# Designing a minibinder for a universal stress protein

The surface this binder covers combines an exposed beta-strand edge, the largely nonpolar side of a neighboring helix, and the N-terminus of the target, a universal stress protein from Burkholderiaceae. The 79-residue minibinder pairs its second strand with that edge and lays its first helix alongside.

Target sequence: MYKQILIALDGSKTSERVLNEAVKMARLTGGKIQAVYVVDKTPLFSYAGYYDPIALVDALRKDGRITLEKAEAACRQAGVACDAEMVETERLNEDVATTLQHCAERLGADLVILGTHGRRGVRRIVLGSVAERFVRFAQCPVLLVRGTEPEQAEQR

Starting binder: GSASYQTFSLVFDLNGEEFTLFVRLLVDEDHPEEWRRKLAEHRDNYMAIMRGFPNSKVTLRPAEDADGNEIDRSLLDAQ

Folding the sequences together gives this model.
């Protein structure tokens, strides 16, 4: 079990924690890491008249290449087998969560590791959009790794 | 029908860090032993893997159903 570990990376500090935990798991199980970066084009389909879509997509693709290259390097340094893949959302009604499900099914994942962003409660709604949706149709266990957010001063 | 998918959570404390494992299982209310067995298998598999890591301190909190209700450990440990 936990031999085909899919991780979703977005270039954030939370993604670095997701990668680190995936490497630890893979070393214990002898598993392989499937690192996926999703280029989310959904906002472009909704606001096409207000964006330079070529420049925005190119920036996302560049971020994805950098992120995946770092993931591959970390896996090599740890002696963990790793494949990296960049995928893009293709249609107006496809989102990051459904794209990840298609990857998990195609790759035969038996564990998916995702990050959350921010603190309990307030951050659940924003960070839960991908993870909350994904756990509702996931076909294998999903491990959530809590991310670190800059603390903001709040009145009490 | 009498069967539906539900998402359960297993919360682990590993060396002072909290991790949550979500498991989506088919719940047949006429056969509750089936999802309980599968949930216990996921719990035990994760714990067995984590115990293989030297100097790991892994503490498991009570499992929770989709509504956040704790599941009695004895129901998961039953044969």
């Amino acid at each position: 079990m936990y031999k085909q570990i899919l991780i979703a990376l977005d270039g954030s500090k939370t993604s670095e924690r997701v990668l680190n935990e995936a490497v630890k798991m893979a070393r214990l199980t002898g598993g392989k890491i499937q690192a996926v970066y999703v280029v989310d084009k959904t906002p472009l389909f909704s606001y096409a008249g207000y964006y330079d879509p070529i420049a925005l997509v190119d920036a996302l693709r560049k971020d994805g290449r950098i992120t995946l290259e770092k993931a591959e390097a970390a896996c090599r340094q740890a002696g963990v087998a790793c494949d990296a893949e960049m995928v893009e959302t293709e249609r107006l009604n496809e989102d990051v969560a459904t794209t990840l499900q298609h990857c998990a099914e195609r790759l035969g994942a038996d564990l998916v590791i995702l990050g959350t962003h921010g603190r309990r409660g307030v951050r659940r709604i924003v960070l839960g959009s991908v993870a909350e949706r994904f756990v509702r149709f996931a076909q294998c266990p999903v491990l959530l790794v809590r991310g670190t957010e800059p603390e903001q001063a709040e009145q009490r | 029908g009498s069967a539906s998918y539900q998402t359960f959570s297993l919360v682990f404390d590993l060396n002072g860090e909290e991790f949550t494992l979500f498991v989506r299982l088919l719940v047949d209310e006429d056969h509750p032993e089936e999802w309980r067995r599968k949930l216990a298998e996921h719990r035990d598999n994760y714990m067995a893997i984590m115990r293989g890591f030297p100097n790991s301190k892994v503490t498991l909190r009570p499992a929770e159903d989709a509504d956040g209700n704790e599941i009695d450990r004895s129901l998961l440990d039953a044969q």

All structures and binding effects here are inferred by computation, not observed. Each variant is built on and compared with the template, meaning the best design so far. Residues belong to the binder unless marked as the target's.

## The paired strand and the helix beside it

The first variant combines R24Y and Y46F. R24, on strand 2, hydrogen-bonds to the backbone of target R136 and rests against target F137, while helix residue Y46 sits among target Y2, M25 and L143. The pair is predicted to destabilize the complex greatly. Y24 shifts to target A138 and Q139, and F46 keeps the old neighbors. The lost hydrogen bond is a plausible cause, though the missing hydroxyl at 46 could also matter.

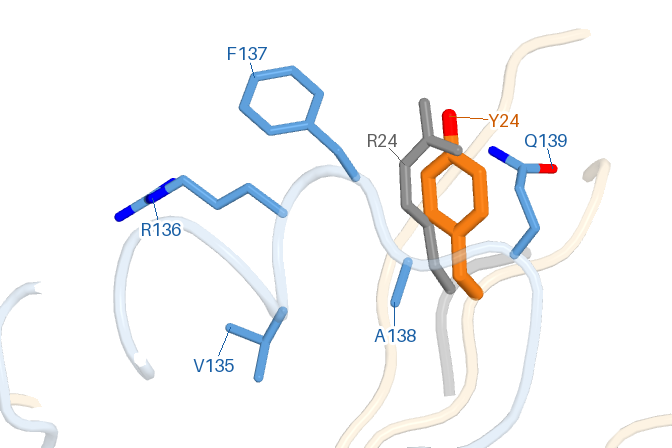
R24Y near target V135, R136, F137, A138 and Q139, with the old side chain gray, the new one orange and target residues blue. Throughout, dashed lines are the polar contacts of just the one model drawn; a bond that most other predictions lack is treated as absent in the text.

R24I with Y46A replaces the same backbone-binding arginine and packed tyrosine. This is predicted to be very harmful. I24 touches target A138, A46 hardly reaches target Y2, and T7 loses its hydrogen bond to the backbone of target V135. Lost polar anchoring and a hollow under the helix may both contribute.

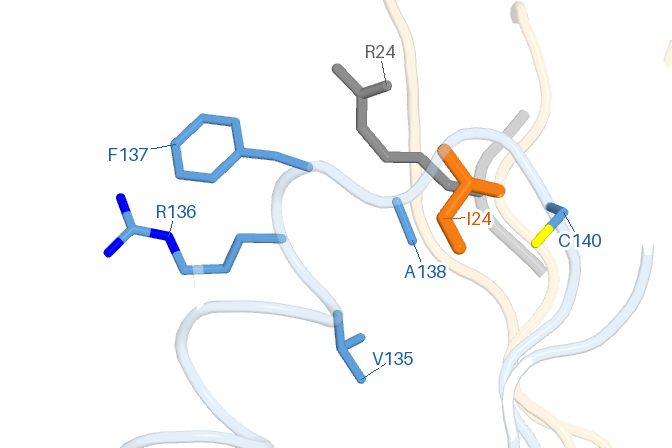
R24I beside target R136, F137 and A138.

L21V and V23F both lie on strand 2, where L21 contacts target P141 and L143 and V23 only grazes target P141. The prediction is a large destabilization. No reliable bound arrangement emerges, so contacts cannot explain it.

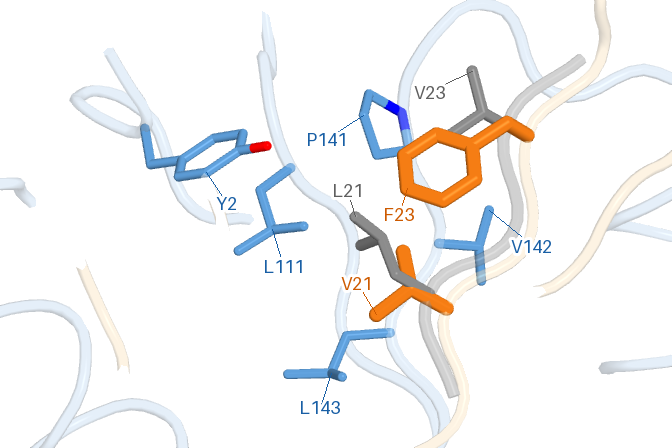
L21V and V23F with target P141, V142 and L143.

S9A changes a strand 1 residue with no lasting target contact, and its partner N45K changes a helix residue lying against target M1. Together they are predicted to do considerable harm. K45 still touches target M1 and A9 stays out of contact, leaving the cause unclear.

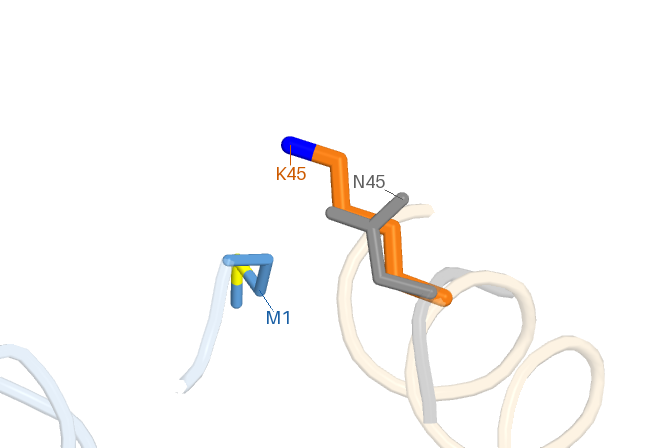
N45K next to target M1.

L14Q, on strand 1, comes with A78P near the C-terminus; neither old residue consistently touches the target. This variant is predicted to stabilize the complex and becomes the template. The new side chains make no steady contact either, although M50 now meets target M25 and Y46 leaves target Y2. Any benefit is probably indirect.

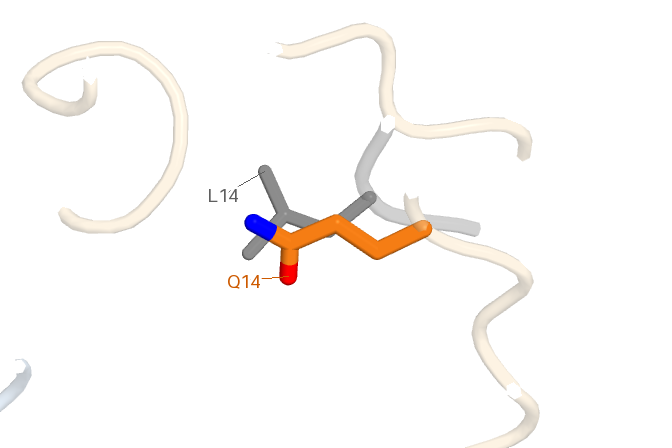
L14Q, with no target residue near enough to be drawn.

F19V shrinks a strand 2 ring that leans on target E21. It is predicted to be harmless, with no clear gain, so the template stays. V19 contacts target L143 and Q14 hydrogen-bonds to target E21, perhaps compensating for the ring.

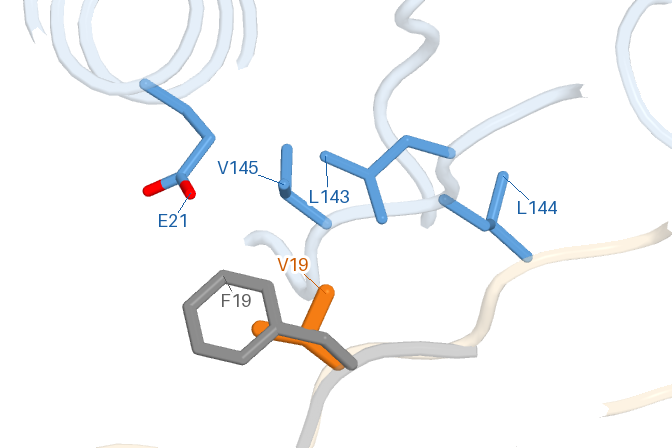
F19V among target E21, L143, L144 and V145.

L21V now appears alone, shortening the leucine that spans target P141 and L143. The complex is predicted to be much less stable. Valine keeps only target L143, suggesting that leucine's extra reach is needed to fill this spot.

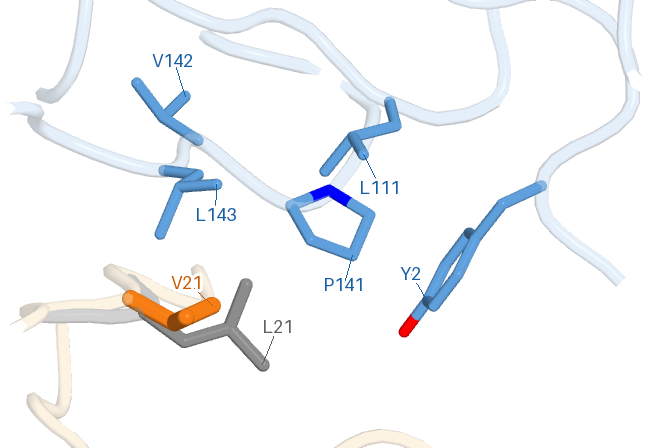
L21V facing target P141, V142 and L143.

Another variant pairs L21V, at that same site, with F53G, which removes a loop ring lying on target K24 and L28. A harmful effect is predicted. V21 again misses target P141, G53 scarcely meets target L28, and Y46 loses target L143. Since L21V is unfavorable alone, the glycine need not be to blame.

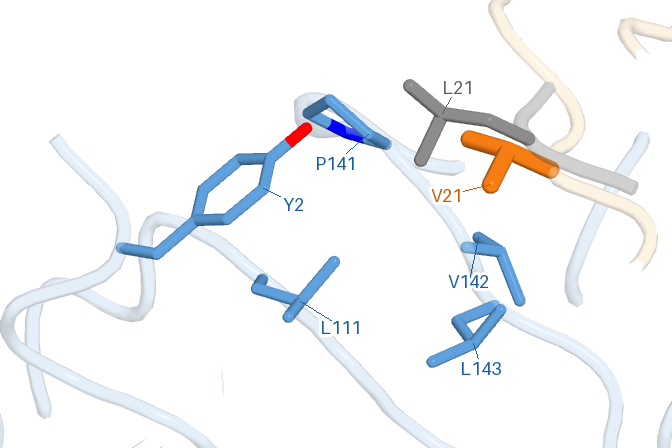
L21V with target Y2, L111, P141 and L143.

## The helix end and neighboring strand positions

G52R adds a long side chain at the end of helix 1, where glycine only brushes target L28. The swap is predicted to be helpful and joins the template. Arginine lies along target L28 and hydrogen-bonds to its backbone. That probably suits this site, since carbonyls near a helix end are often free to accept a donor.

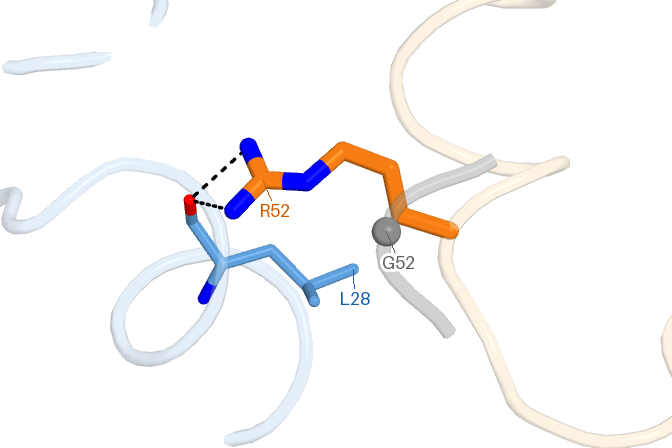
G52R beside target L28.

A3V, Y46P and T59E arrive together. Only Y46 has steady contacts, with target M25 and L143. The trio is predicted to destabilize the complex severely, and the binder can no longer be placed with confidence. Proline disrupting helix 1 is a reasonable suspicion, though it is not tested alone.

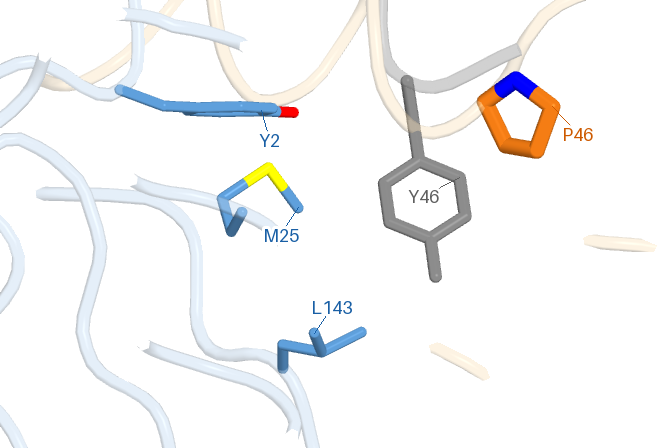
Y46P laid onto the earlier design's pose, near target Y2, M25 and L143.

M50E puts a charge where the helix methionine touches target M25. It is predicted to be harmful. The glutamate gives up that packing and sits near target E21, so charge repulsion likely adds to the loss of a nonpolar contact.

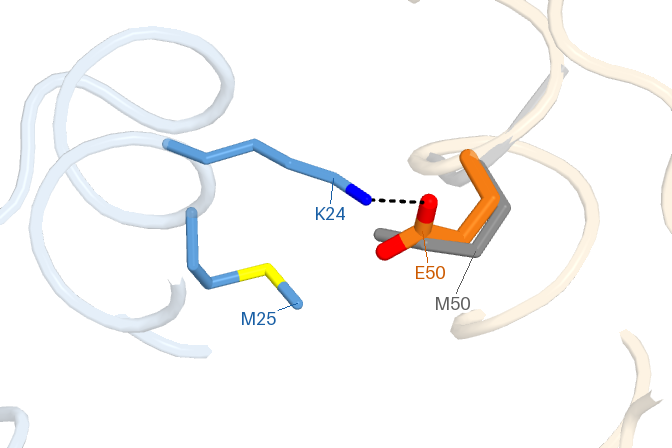
M50E near target K24 and M25.

V11I, F22L and R52S span both sheet and helix. V11 has no steady target contact, F22 covers target V135 and L144 while pairing with the backbone of target V142, and R52 holds target L28. Stabilization is predicted, and all three swaps carry forward. L22 keeps the phenylalanine's contacts and T20 gains packing on target L144, while I11 stays out of contact. S52 nearly lets go of target L28, T7 loses its hydrogen bond, and R24 leaves target F137. A better fit along the strand may outweigh these losses, but no single swap can be credited.

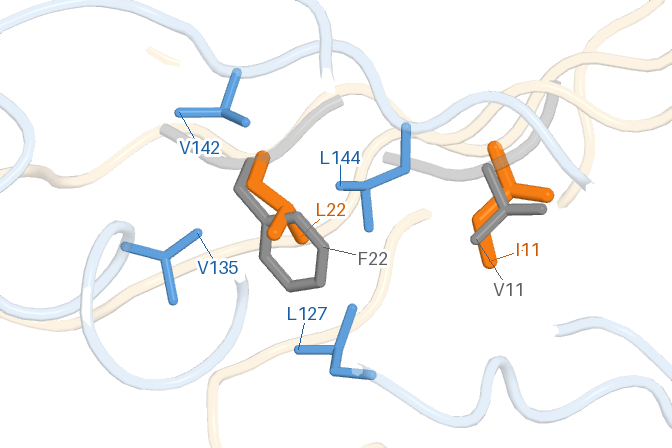
F22L and V11I with target L127, V135, V142 and L144.

Y46R and F53H replace rings that contact target Y2 and L143, and target K24 and L28, respectively. This variant is predicted to be highly harmful. R46 keeps target L143 and forms a salt bridge with target E21, while H53 just skims target K24. The salt bridge may be poor compensation for aromatic packing, although Y46 is never changed alone.

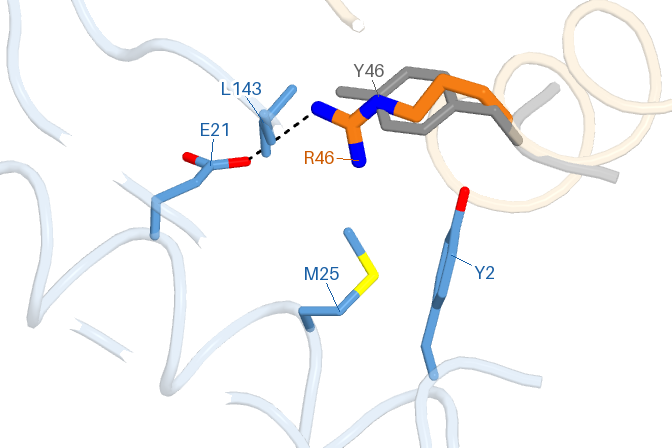
Y46R among target Y2, E21, M25 and L143.

S52R with F53D alters the serine that grazes target L28 and the ring on target K24 and L28. The pair is predicted to stabilize the complex and becomes the template. R52 regains its hydrogen bond to the backbone of target L28, D53 and M50 touch that leucine, and F19 reaches target L143. The earlier G52R result points toward the arginine; the aspartate's own effect is unknown.

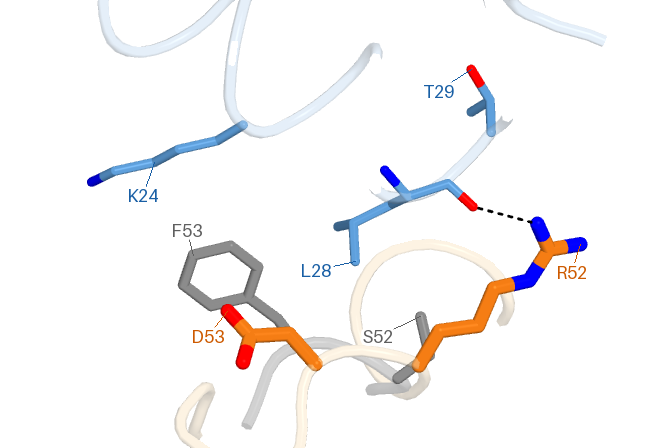
F53D and S52R beside target K24, L28 and T29.

L22F, R52A and R61V change the leucine on target V135 and L144, the arginine bonded to target L28, and a loop residue without steady contact. The combination is predicted to be harmful. F22 adds target L127 and T7 recovers its hydrogen bond, but A52 cannot make the arginine's bond and T20 loses its packing on target L144. Either loss could be responsible.

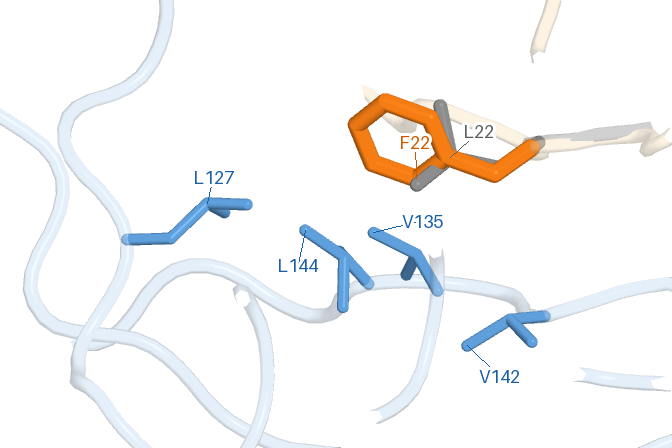
L22F against target L127, V135, V142 and L144.

T20V is coupled with R52W. T20 contacts target I125 and L144 and pairs with the latter's backbone, while R52 donates its hydrogen bond to target L28. These swaps are predicted to destabilize the complex. V20 preserves the threonine's contacts, whereas W52 rests on target L28 without the bond. That missing bond is a likely cause, though the threonine hydroxyl may count too.

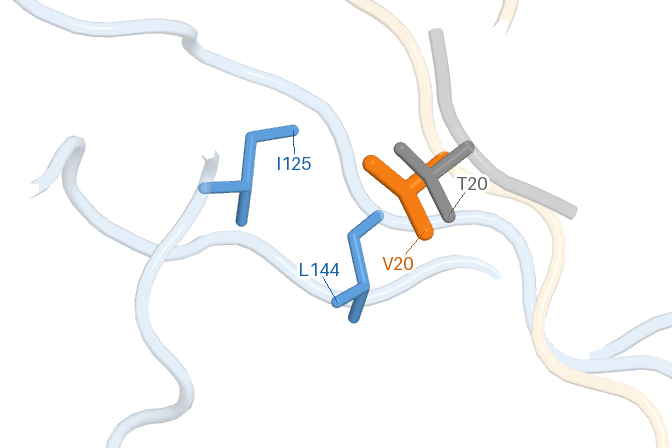
T20V next to target I125 and L144.

## The patch around the target's N-terminus

I49E introduces an acid where the helix isoleucine meets target Y2, L28 and T29. The predicted effect is neutral, and the template keeps isoleucine. E49 hydrogen-bonds to the backbone of target M1 and lies against target M1, Y2 and T29, while R52 loses its bond to target L28. Gain and loss may roughly cancel.

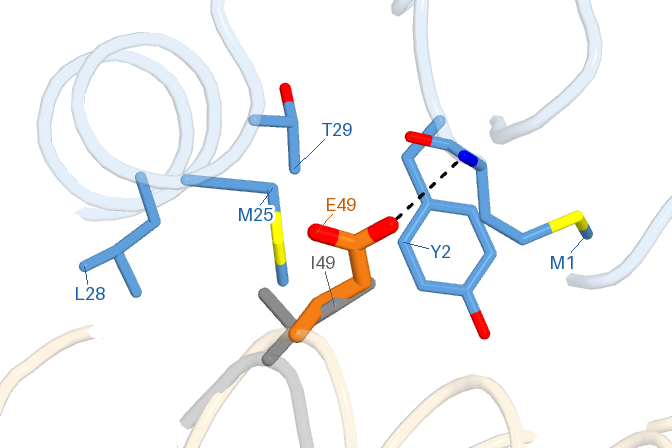
I49E among target M1, Y2, L28 and T29.

H42V, N45W and I49L run along the helix face, where the old residues touch target P141, target M1, and target Y2, L28 and T29, respectively. Major destabilization is predicted. W45 adds target Y2 and L49 adds target M25, but V42 leaves target P141, and F19, T20 and D53 each lose a contact. The redistributed bulk may disturb how the whole binder sits.

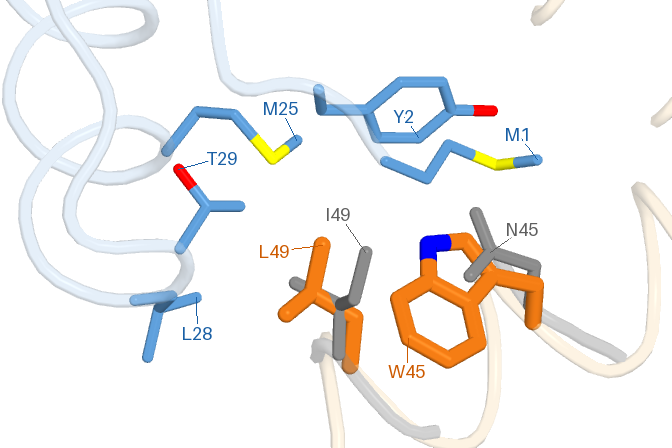
I49L and N45W with target M1, Y2, M25, L28 and T29.

## The whole interface

The best design is the template produced by S52R and F53D. Relative to the start it carries V11I, L14Q, F22L, G52R, F53D and A78P, and it is predicted to form a far more stable complex, with a confidently modelled interface.

Final binder: GSASYQTFSLIFDQNGEEFTLLVRLLVDEDHPEEWRRKLAEHRDNYMAIMRRDPNSKVTLRPAEDADGNEIDRSLLDPQ

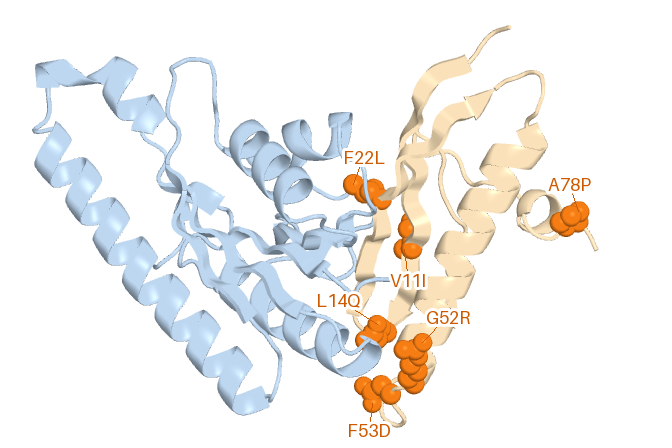
The final complex, with the target pale blue, the binder pale orange and side chains that differ from the start as orange spheres.

The predictions favor a strand that pairs through positions 20 and 22 with target L144 and V142. Leucine at 21 spans target P141 and L143, leucine suffices at 22, and arginine at 24 reaches the backbone of target R136. Position 19 accepts phenylalanine or valine. Around the rim, E17, E18 and E64 form modelled salt bridges with target R17, R146 and R123, though no swap tests them.

On the helix, the predictions favor tyrosine at 46 and methionine at 50 over the nonpolar patch around target M25, with arginine at 52 bonding to the backbone of target L28. Position 49 takes isoleucine or glutamate, and 53 need not be aromatic. They argue most directly against valine at 21 and glutamate at 50. On the weaker evidence of combined swaps, they also discourage replacing R24, H42, N45 or Y46.